# Fitting a minibinder to a WXG100 protein

The starting design is a 77-residue minibinder that lays two helices against its target, a WXG100 family type VII secretion protein from Mycobacteriales.

Target sequence: MAGRIDTDPAALLAMARELRNAGQSIDQSIRKVRSALNSSQWNDNVRRDFEKNLEAIARMAKQIETVSDESQRMLTRKAQQLQAYLGR

Starting binder: MDFKNILKLLSMLFESLKKAQSGGISKDELKEIMEAAMDLLPEIFKVLVMEAVAEMDKKIDDKDDDEEEEEEEEEEE

Modelled complex:
Amino acid sequence: MAGRIDTDPAALLAMARELRNAGQSIDQSIRKVRSALNSSQWNDNVRRDFEKNLEAIARMAKQIETVSDESQRMLTRKAQQLQAYLGR
Amino acid sequence: MDFKNILKLLSMLFESLKKAQSGGISKDELKEIMEAAMDLLPEIFKVLVMEAVAEMDKKIDDKDDDEEEEEEEEEEE
């Protein structure tokens, strides 16, 4: 099947789940970075700049999780409506 | 969602680690921080790919919305 992208609800739902998993993995990696920082002797302005940028990435990871949760709920509802329409 | 900022932030993050090498952090500490930060790369890449795919879907549906008006002429001799 040569390909155009089909807007298959199951494929979109899988992408939304992967996006949420990516956001959660980013959160986990950020926690590892902070733990390593707290164990280190690194303590200068460069570290503070590093932490500031890390915090900005953490905020974006939260947005990713929020958007993917909304998408999953919407797509799940749409799949349920389609299933009910088909009568089985 | 403005994901161009995330690439910039990631770049600045690794630049700070490069500077940390010069700043007297131990090799083991730097390695641990670097490895944790590198775990961000595949997940951020995944997000960017998913965003690009979603944009391609919209462009295909829109038929064509691009007009290259940008013509720069570049003749400087």

The binder's first helix runs along the target from I64 to W42, while its second follows the stretch from S40 back to M15. All structures and outcomes here are computed predictions, untested by experiment. Each step makes swaps in the baseline, the best binder so far.

## Step 1

Problem: Binder E32 touches target A36, and binder A36 lies against target K32 and V33. What is the expected effect of E32S+A36I on binding?

Solution: Binding is likely impaired, so the baseline stays. The complex cannot be placed reliably, leaving the new contacts unknown. Branched isoleucine may crowd a spot that suits alanine, though E32S could also be responsible.

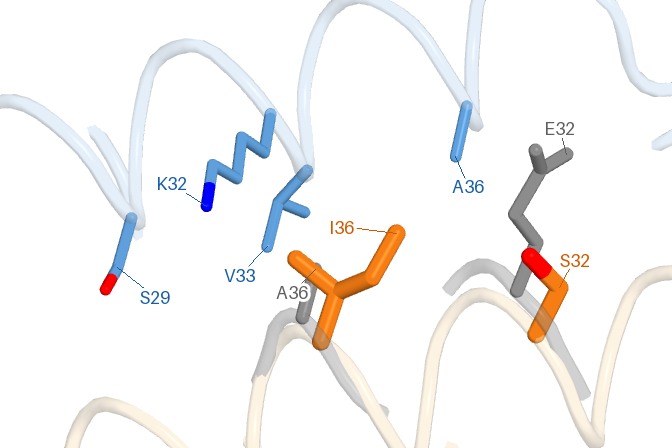
E32S+A36I near target K32, V33 and A36, with old side chains gray, new ones orange and target residues blue. The close-ups each come from a single predicted structure, whose polar contacts are dashed; the text counts only contacts that most of the models share.

## Step 2

Problem: Binder L17 meets target W42 and F50, while E29 touches target S40 and hydrogen-bonds to the Q41 backbone. Is predicted binding worse or better with L17H+E29Q?

Solution: Far worse, and the pair is dropped. No dependable pose emerges. Polar histidine may be a poor substitute for leucine against aromatic rings, but the effect of E29Q cannot be separated.

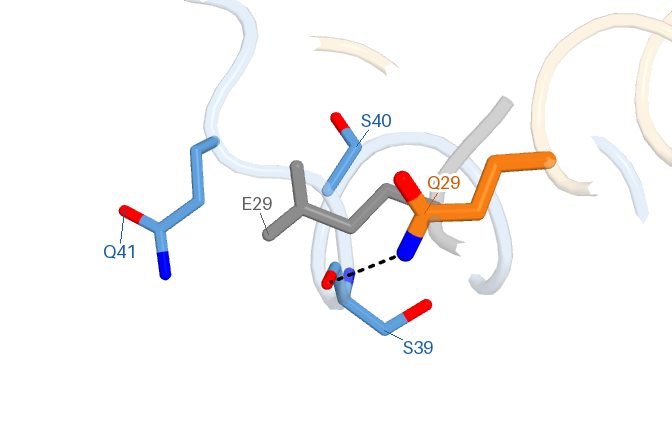
E29Q beside target S39, S40 and Q41.

## Step 3

Problem: Neither G23 nor A54 of the binder keeps a steady hold on the target. Is the binder with G23S+A54F predicted to be weaker or stronger?

Solution: Stronger, and it becomes the baseline. S23 hydrogen-bonds to target D44, and F54 reaches target M15, A16 and L19. Both additions plausibly help: a hydroxyl pairs with a carboxylate, and a ring covers a hydrophobic patch beyond alanine's reach.

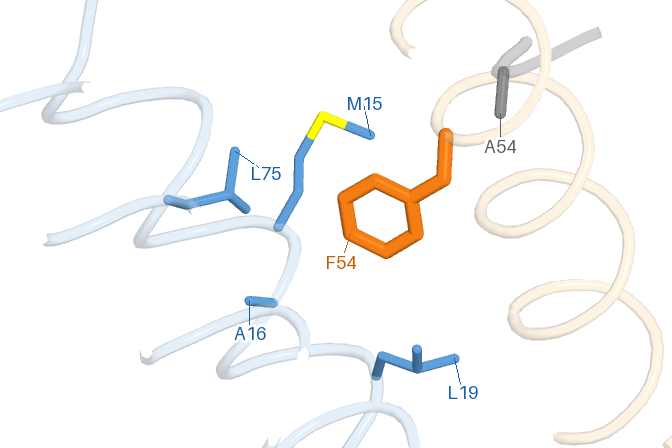
A54F with target M15, A16, L19 and L75.

## Step 4

Problem: Binder L9 rests on target A56, I57 and M60, and E32 on target A36. Does L9M+E32D hurt modelled binding?

Solution: No, it is essentially unchanged, and the baseline stands. M9 keeps target A56 and I57 but leaves M60, while the shorter D32 only grazes target A36. The lost contacts seem to matter little.

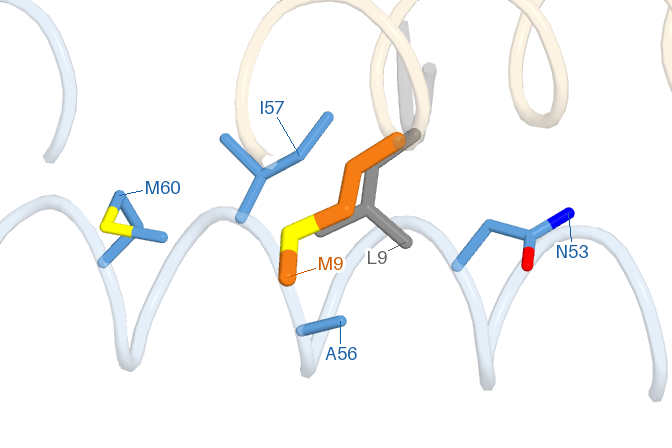
L9M among target N53, A56, I57 and M60.

## Step 5

Problem: Binder F3 touches target I64, and F54 covers target M15, A16 and L19. Imagine a version with F3W+F54L: how would its predicted affinity compare?

Solution: It is comparable, so neither swap is kept. W3 still meets target I64, while L54 retains only M15. Binder L10 gains target I57, which may offset the smaller coverage.

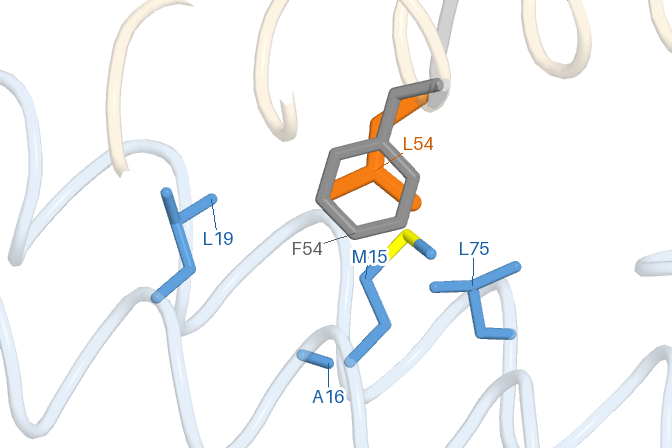
F54L facing target M15, A16, L19 and L75.

## Step 6

Problem: Binder N5 brushes target M60, and D61 forms a salt bridge with target K78. What binding outcome is expected from N5K+D61F?

Solution: Binding is likely improved, and both swaps carry forward. K5 has no lasting contact, but F61 nestles among target T7, P9, L12, L75 and K78. Covering this largely nonpolar patch probably outweighs the salt bridge, even though binder F3 also leaves target I64.

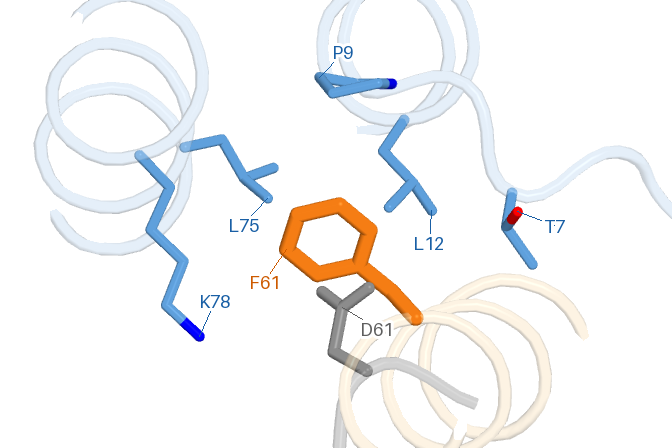
D61F near target T7, P9, L12, L75 and K78, with the old binder laid onto the new pose.

## Step 7

Problem: Binder L9 now touches target N53, A56 and I57, and M12 also meets N53. Does L9T+M12G make computed binding worse or better?

Solution: Better, giving a new baseline. T9 keeps target N53 and I57, G12 hardly reaches N53, and binder K58 gains target M74. Less bulk near the polar N53 may let the helix settle, but the contacts offer no clear explanation.

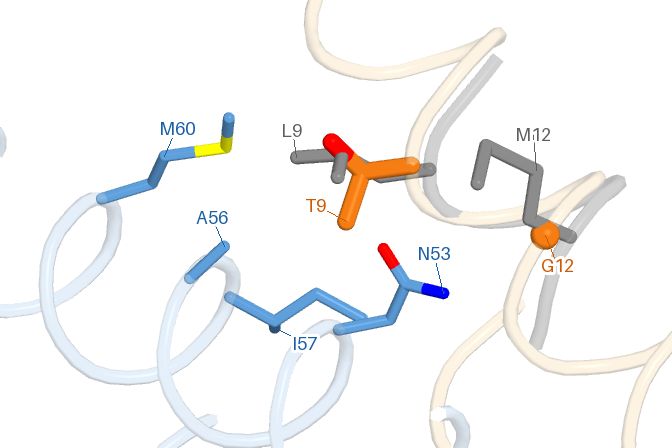
L9T+M12G opposite target N53, A56, I57 and M60.

## Step 8

Problem: Binder E43 skims target S25, I26 and S29, while K58 hydrogen-bonds to target S71 and touches M74. Is predicted binding weaker or stronger with E43H+K58M?

Solution: Stronger, so both are adopted. H43 sits against target S25, and M58 against target L12 and L75. Methionine plausibly suits those leucines better than charged lysine, though histidine may share the credit.

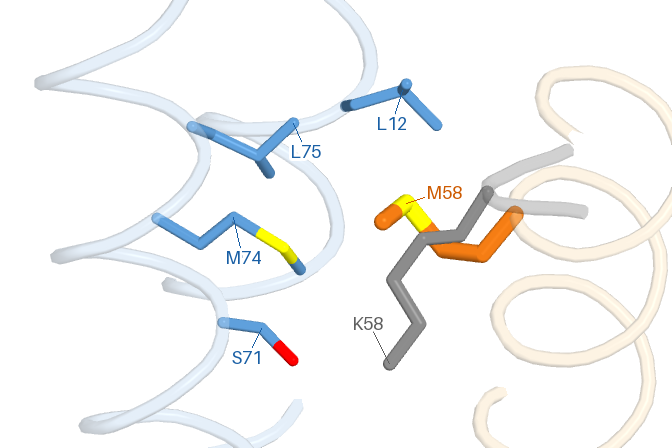
K58M with target L12, S71, M74 and L75.

## Step 9

Problem: Binder L17 meets target W42 and F50, I44 meets target I26, I57 and M60, and F61 currently leans on target K78. Is L17K+I44W+F61L expected to hurt binding?

Solution: Yes, severely, and the baseline stays. K17 loses both aromatic partners, W44 extends to target A61 and I64, and L61 touches target I5 and K78. As in step 2, losing the hydrophobic L17 is a suspect, although tryptophan may also overfill its site.

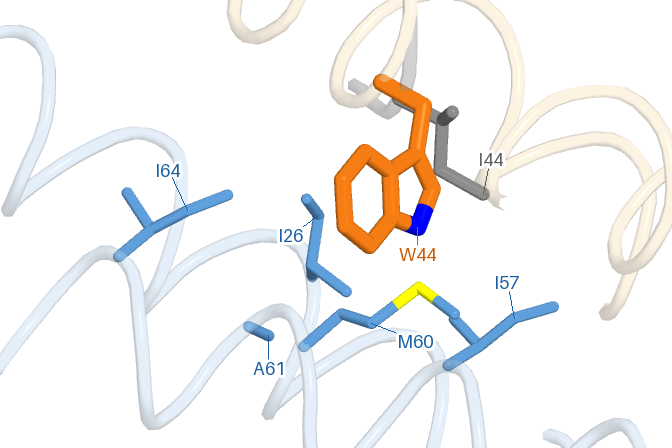
I44W among target I26, I57, M60, A61 and I64.

## Step 10

Problem: Binder L13 lies against target F50, N53 and L54, while D64 has no regular partner. How would predicted affinity compare with L13V+D64N?

Solution: It is roughly unchanged, and the swaps are set aside. V13 gives up target L54 but holds F50 and N53, and N64 stays unengaged. A smaller hydrophobic residue apparently suffices, perhaps helped by a regained salt bridge from binder D65 to target K78.

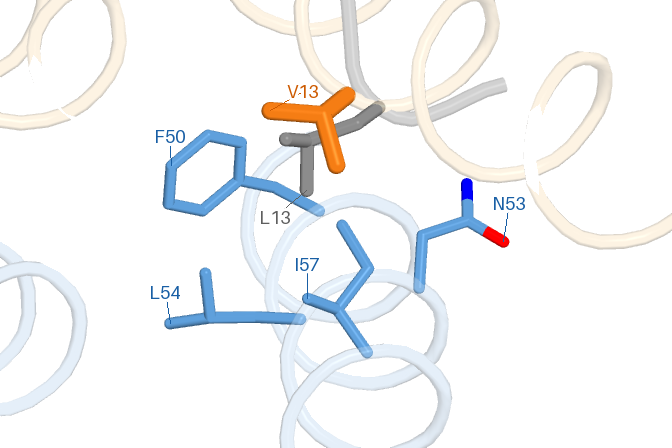
L13V near target F50, N53, L54 and I57.

## Step 11

Problem: Binder L40 touches target S29, and F54 spans target M15, A16, S71 and L75. What should we expect of binding with L40M+F54S?

Solution: It is likely impaired, so the baseline holds. M40 adds target I57, but S54 loses all steady contact. Uncovering the ring's hydrophobic patch is the more plausible cause.

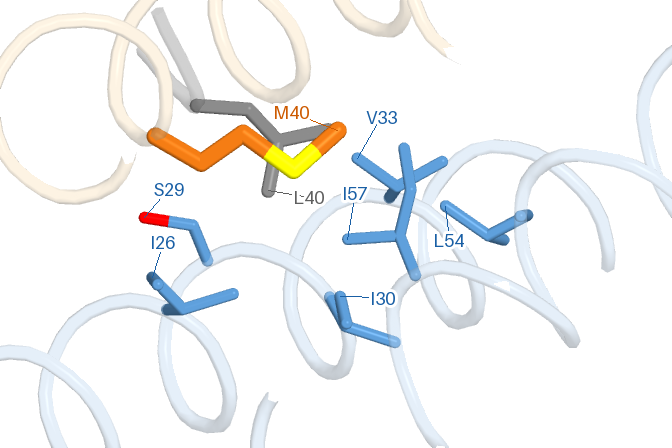
L40M with target I26, S29, V33 and I57.

## Step 12

Problem: Binder I44 touches target I26, I57 and M60; V47 touches target A22, I26 and I64; and E51 touches target I64. Is modelled binding worse or better with I44V+V47A+E51L?

Solution: Better, and all three enter the baseline. V44 keeps target I26 and M60, A47 keeps A22, and L51 meets L19. Binder L10 and L40 also gain target I57. Trimming bulk may seat the helices more snugly, while leucine removes a charge from nonpolar surroundings.

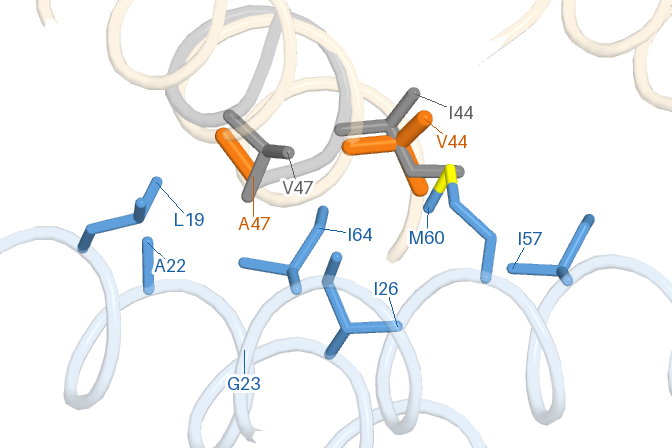
I44V+V47A facing target A22, I26, I57, M60 and I64.

## Step 13

Problem: Binder I60 has no steady contact, D62 grazes target M74 and K78, and D64 grazes target T7. Is I60R+D62R+D64A predicted to bind more weakly or more strongly?

Solution: Neither, and the baseline is retained. R60 forms a salt bridge with target D6, while R62 and A64 only brush target M74 and T7, respectively. A charge pair at the edge probably gains little over contact with water.

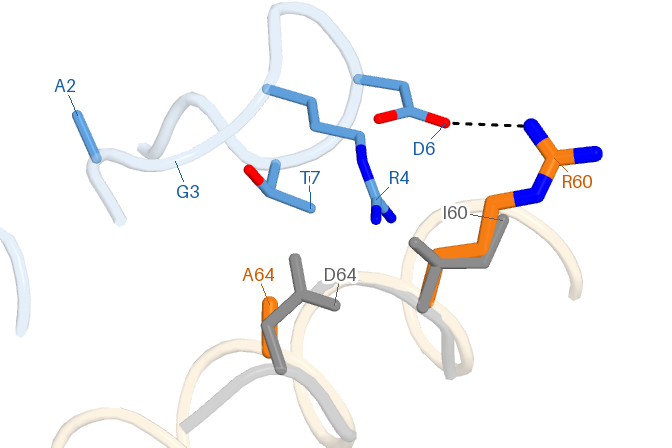
I60R+D64A beside target R4, D6 and T7.

## Step 14

Problem: Binder I6 rests on target M60, and L40 on target I26, S29 and I57. Does I6V+L40E hurt predicted binding?

Solution: Yes, greatly, so it is discarded. V6 still touches target M60, while E40 keeps S29 and I57 but loses I26. Burying a carboxylate among nonpolar side chains is the likeliest cost, though the valine is not tested alone.

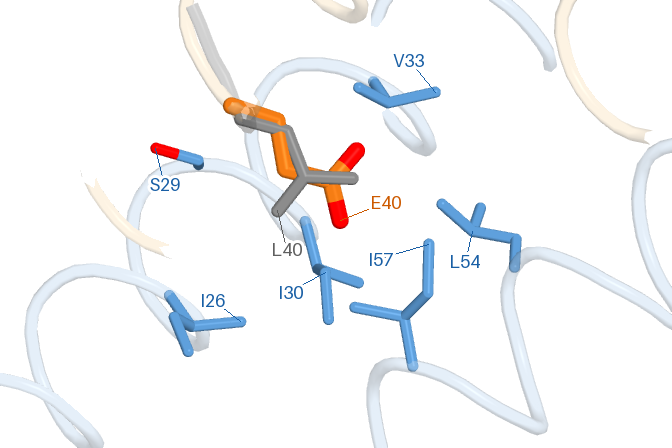
L40E among target I26, S29, I30, V33 and I57.

## Step 15

Problem: Binder V44 contacts target I26 and M60, and F54 contacts target M15, A16, L19 and S71. How would expected affinity compare with V44I+F54L?

Solution: It is lower, and the baseline remains. I44 loses target M60, L54 loses S71, and binder L10, L48 and M58 also shed contacts. F54L passed with little change in step 5, so the cost may come from I44 or from the altered surroundings.

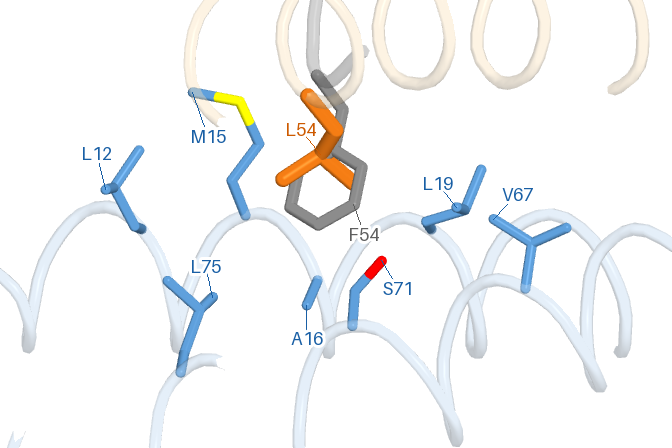
F54L near target M15, A16, L19 and S71.

## Step 16

Problem: Binder I6 meets target M60, and M50 meets target E18 and L19. What is the predicted binding outcome of I6L+M50L?

Solution: Binding is likely impaired, and neither swap survives. Both leucines keep the old partners, yet binder L40 loses target I57, and V44 and L48 lose target M60. The changed shapes may disturb central packing more than new polar contacts to target N53 and E18 can repay.

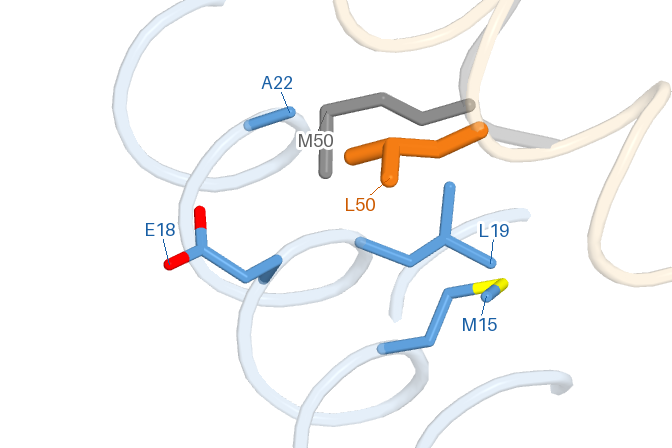
M50L beside target M15, E18, L19 and A22.

## Step 17

Problem: Binder T9 touches target N53 and I57, and D65 skims target I5. Is predicted binding worse or better with T9L+D65W?

Solution: Neither, so the baseline is unchanged. L9 trades target N53 for A56, and W65 spreads over target I5, K78, Q81 and L82. The added peripheral contact brings no evident gain, and position 9 again seems tolerant.

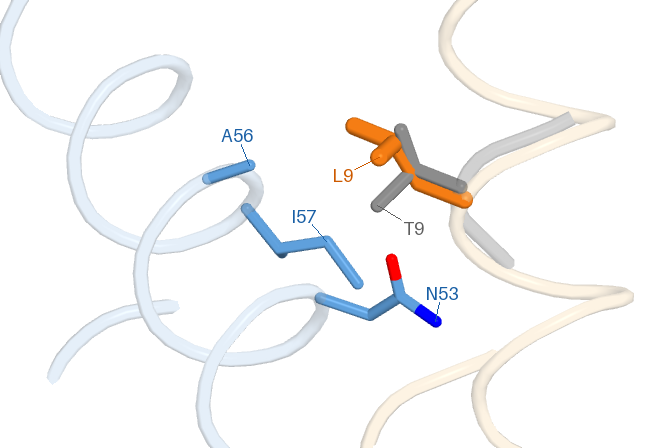
T9L with target N53, A56 and I57.

## The resulting design

The best design comes from step 12 and is predicted to bind far better than the start, with a confidently modelled interface. It carries N5K+L9T+M12G+G23S+E43H+I44V+V47A+E51L+A54F+K58M+D61F.

Final binder: MDFKKILKTLSGLFESLKKAQSSGISKDELKEIMEAAMDLLPHVFKALVMLAVFEMDMKIFDKDDDEEEEEEEEEEE

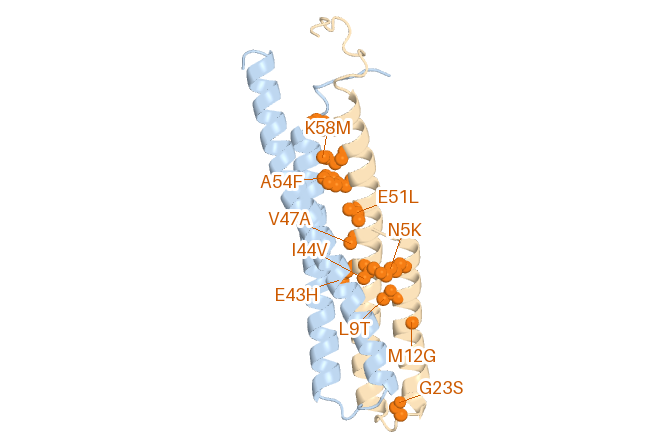
The final complex, with the target pale blue, the binder pale orange and side chains that differ from the start as orange spheres.

## What this target wants

The predictions favor a long hydrophobic seam, though grouped swaps leave individual contributions uncertain. At one end, binder L17, A20, I25 and I33 surround target W42, with L13 against F50. Binder S23 and E29 add hydrogen bonds to target D44 and the Q41 backbone.

In the middle, they favor compact nonpolar side chains: binder A36 against target V33, L40 and V44 against I26, and A47 against A22. Binder I6 and M50 are best left in place, whereas position 9 accepts several side chains.

At the other end, they favor larger hydrophobic residues: binder L51 and F54 over target L19, with M58 and F61 covering L12 and L75.

They argue against polar or charged residues at binder positions 17 and 40, serine at 54, and extra bulk at 36 or 44. Added contacts at the rim, from positions 60 and 65, offer little predicted benefit.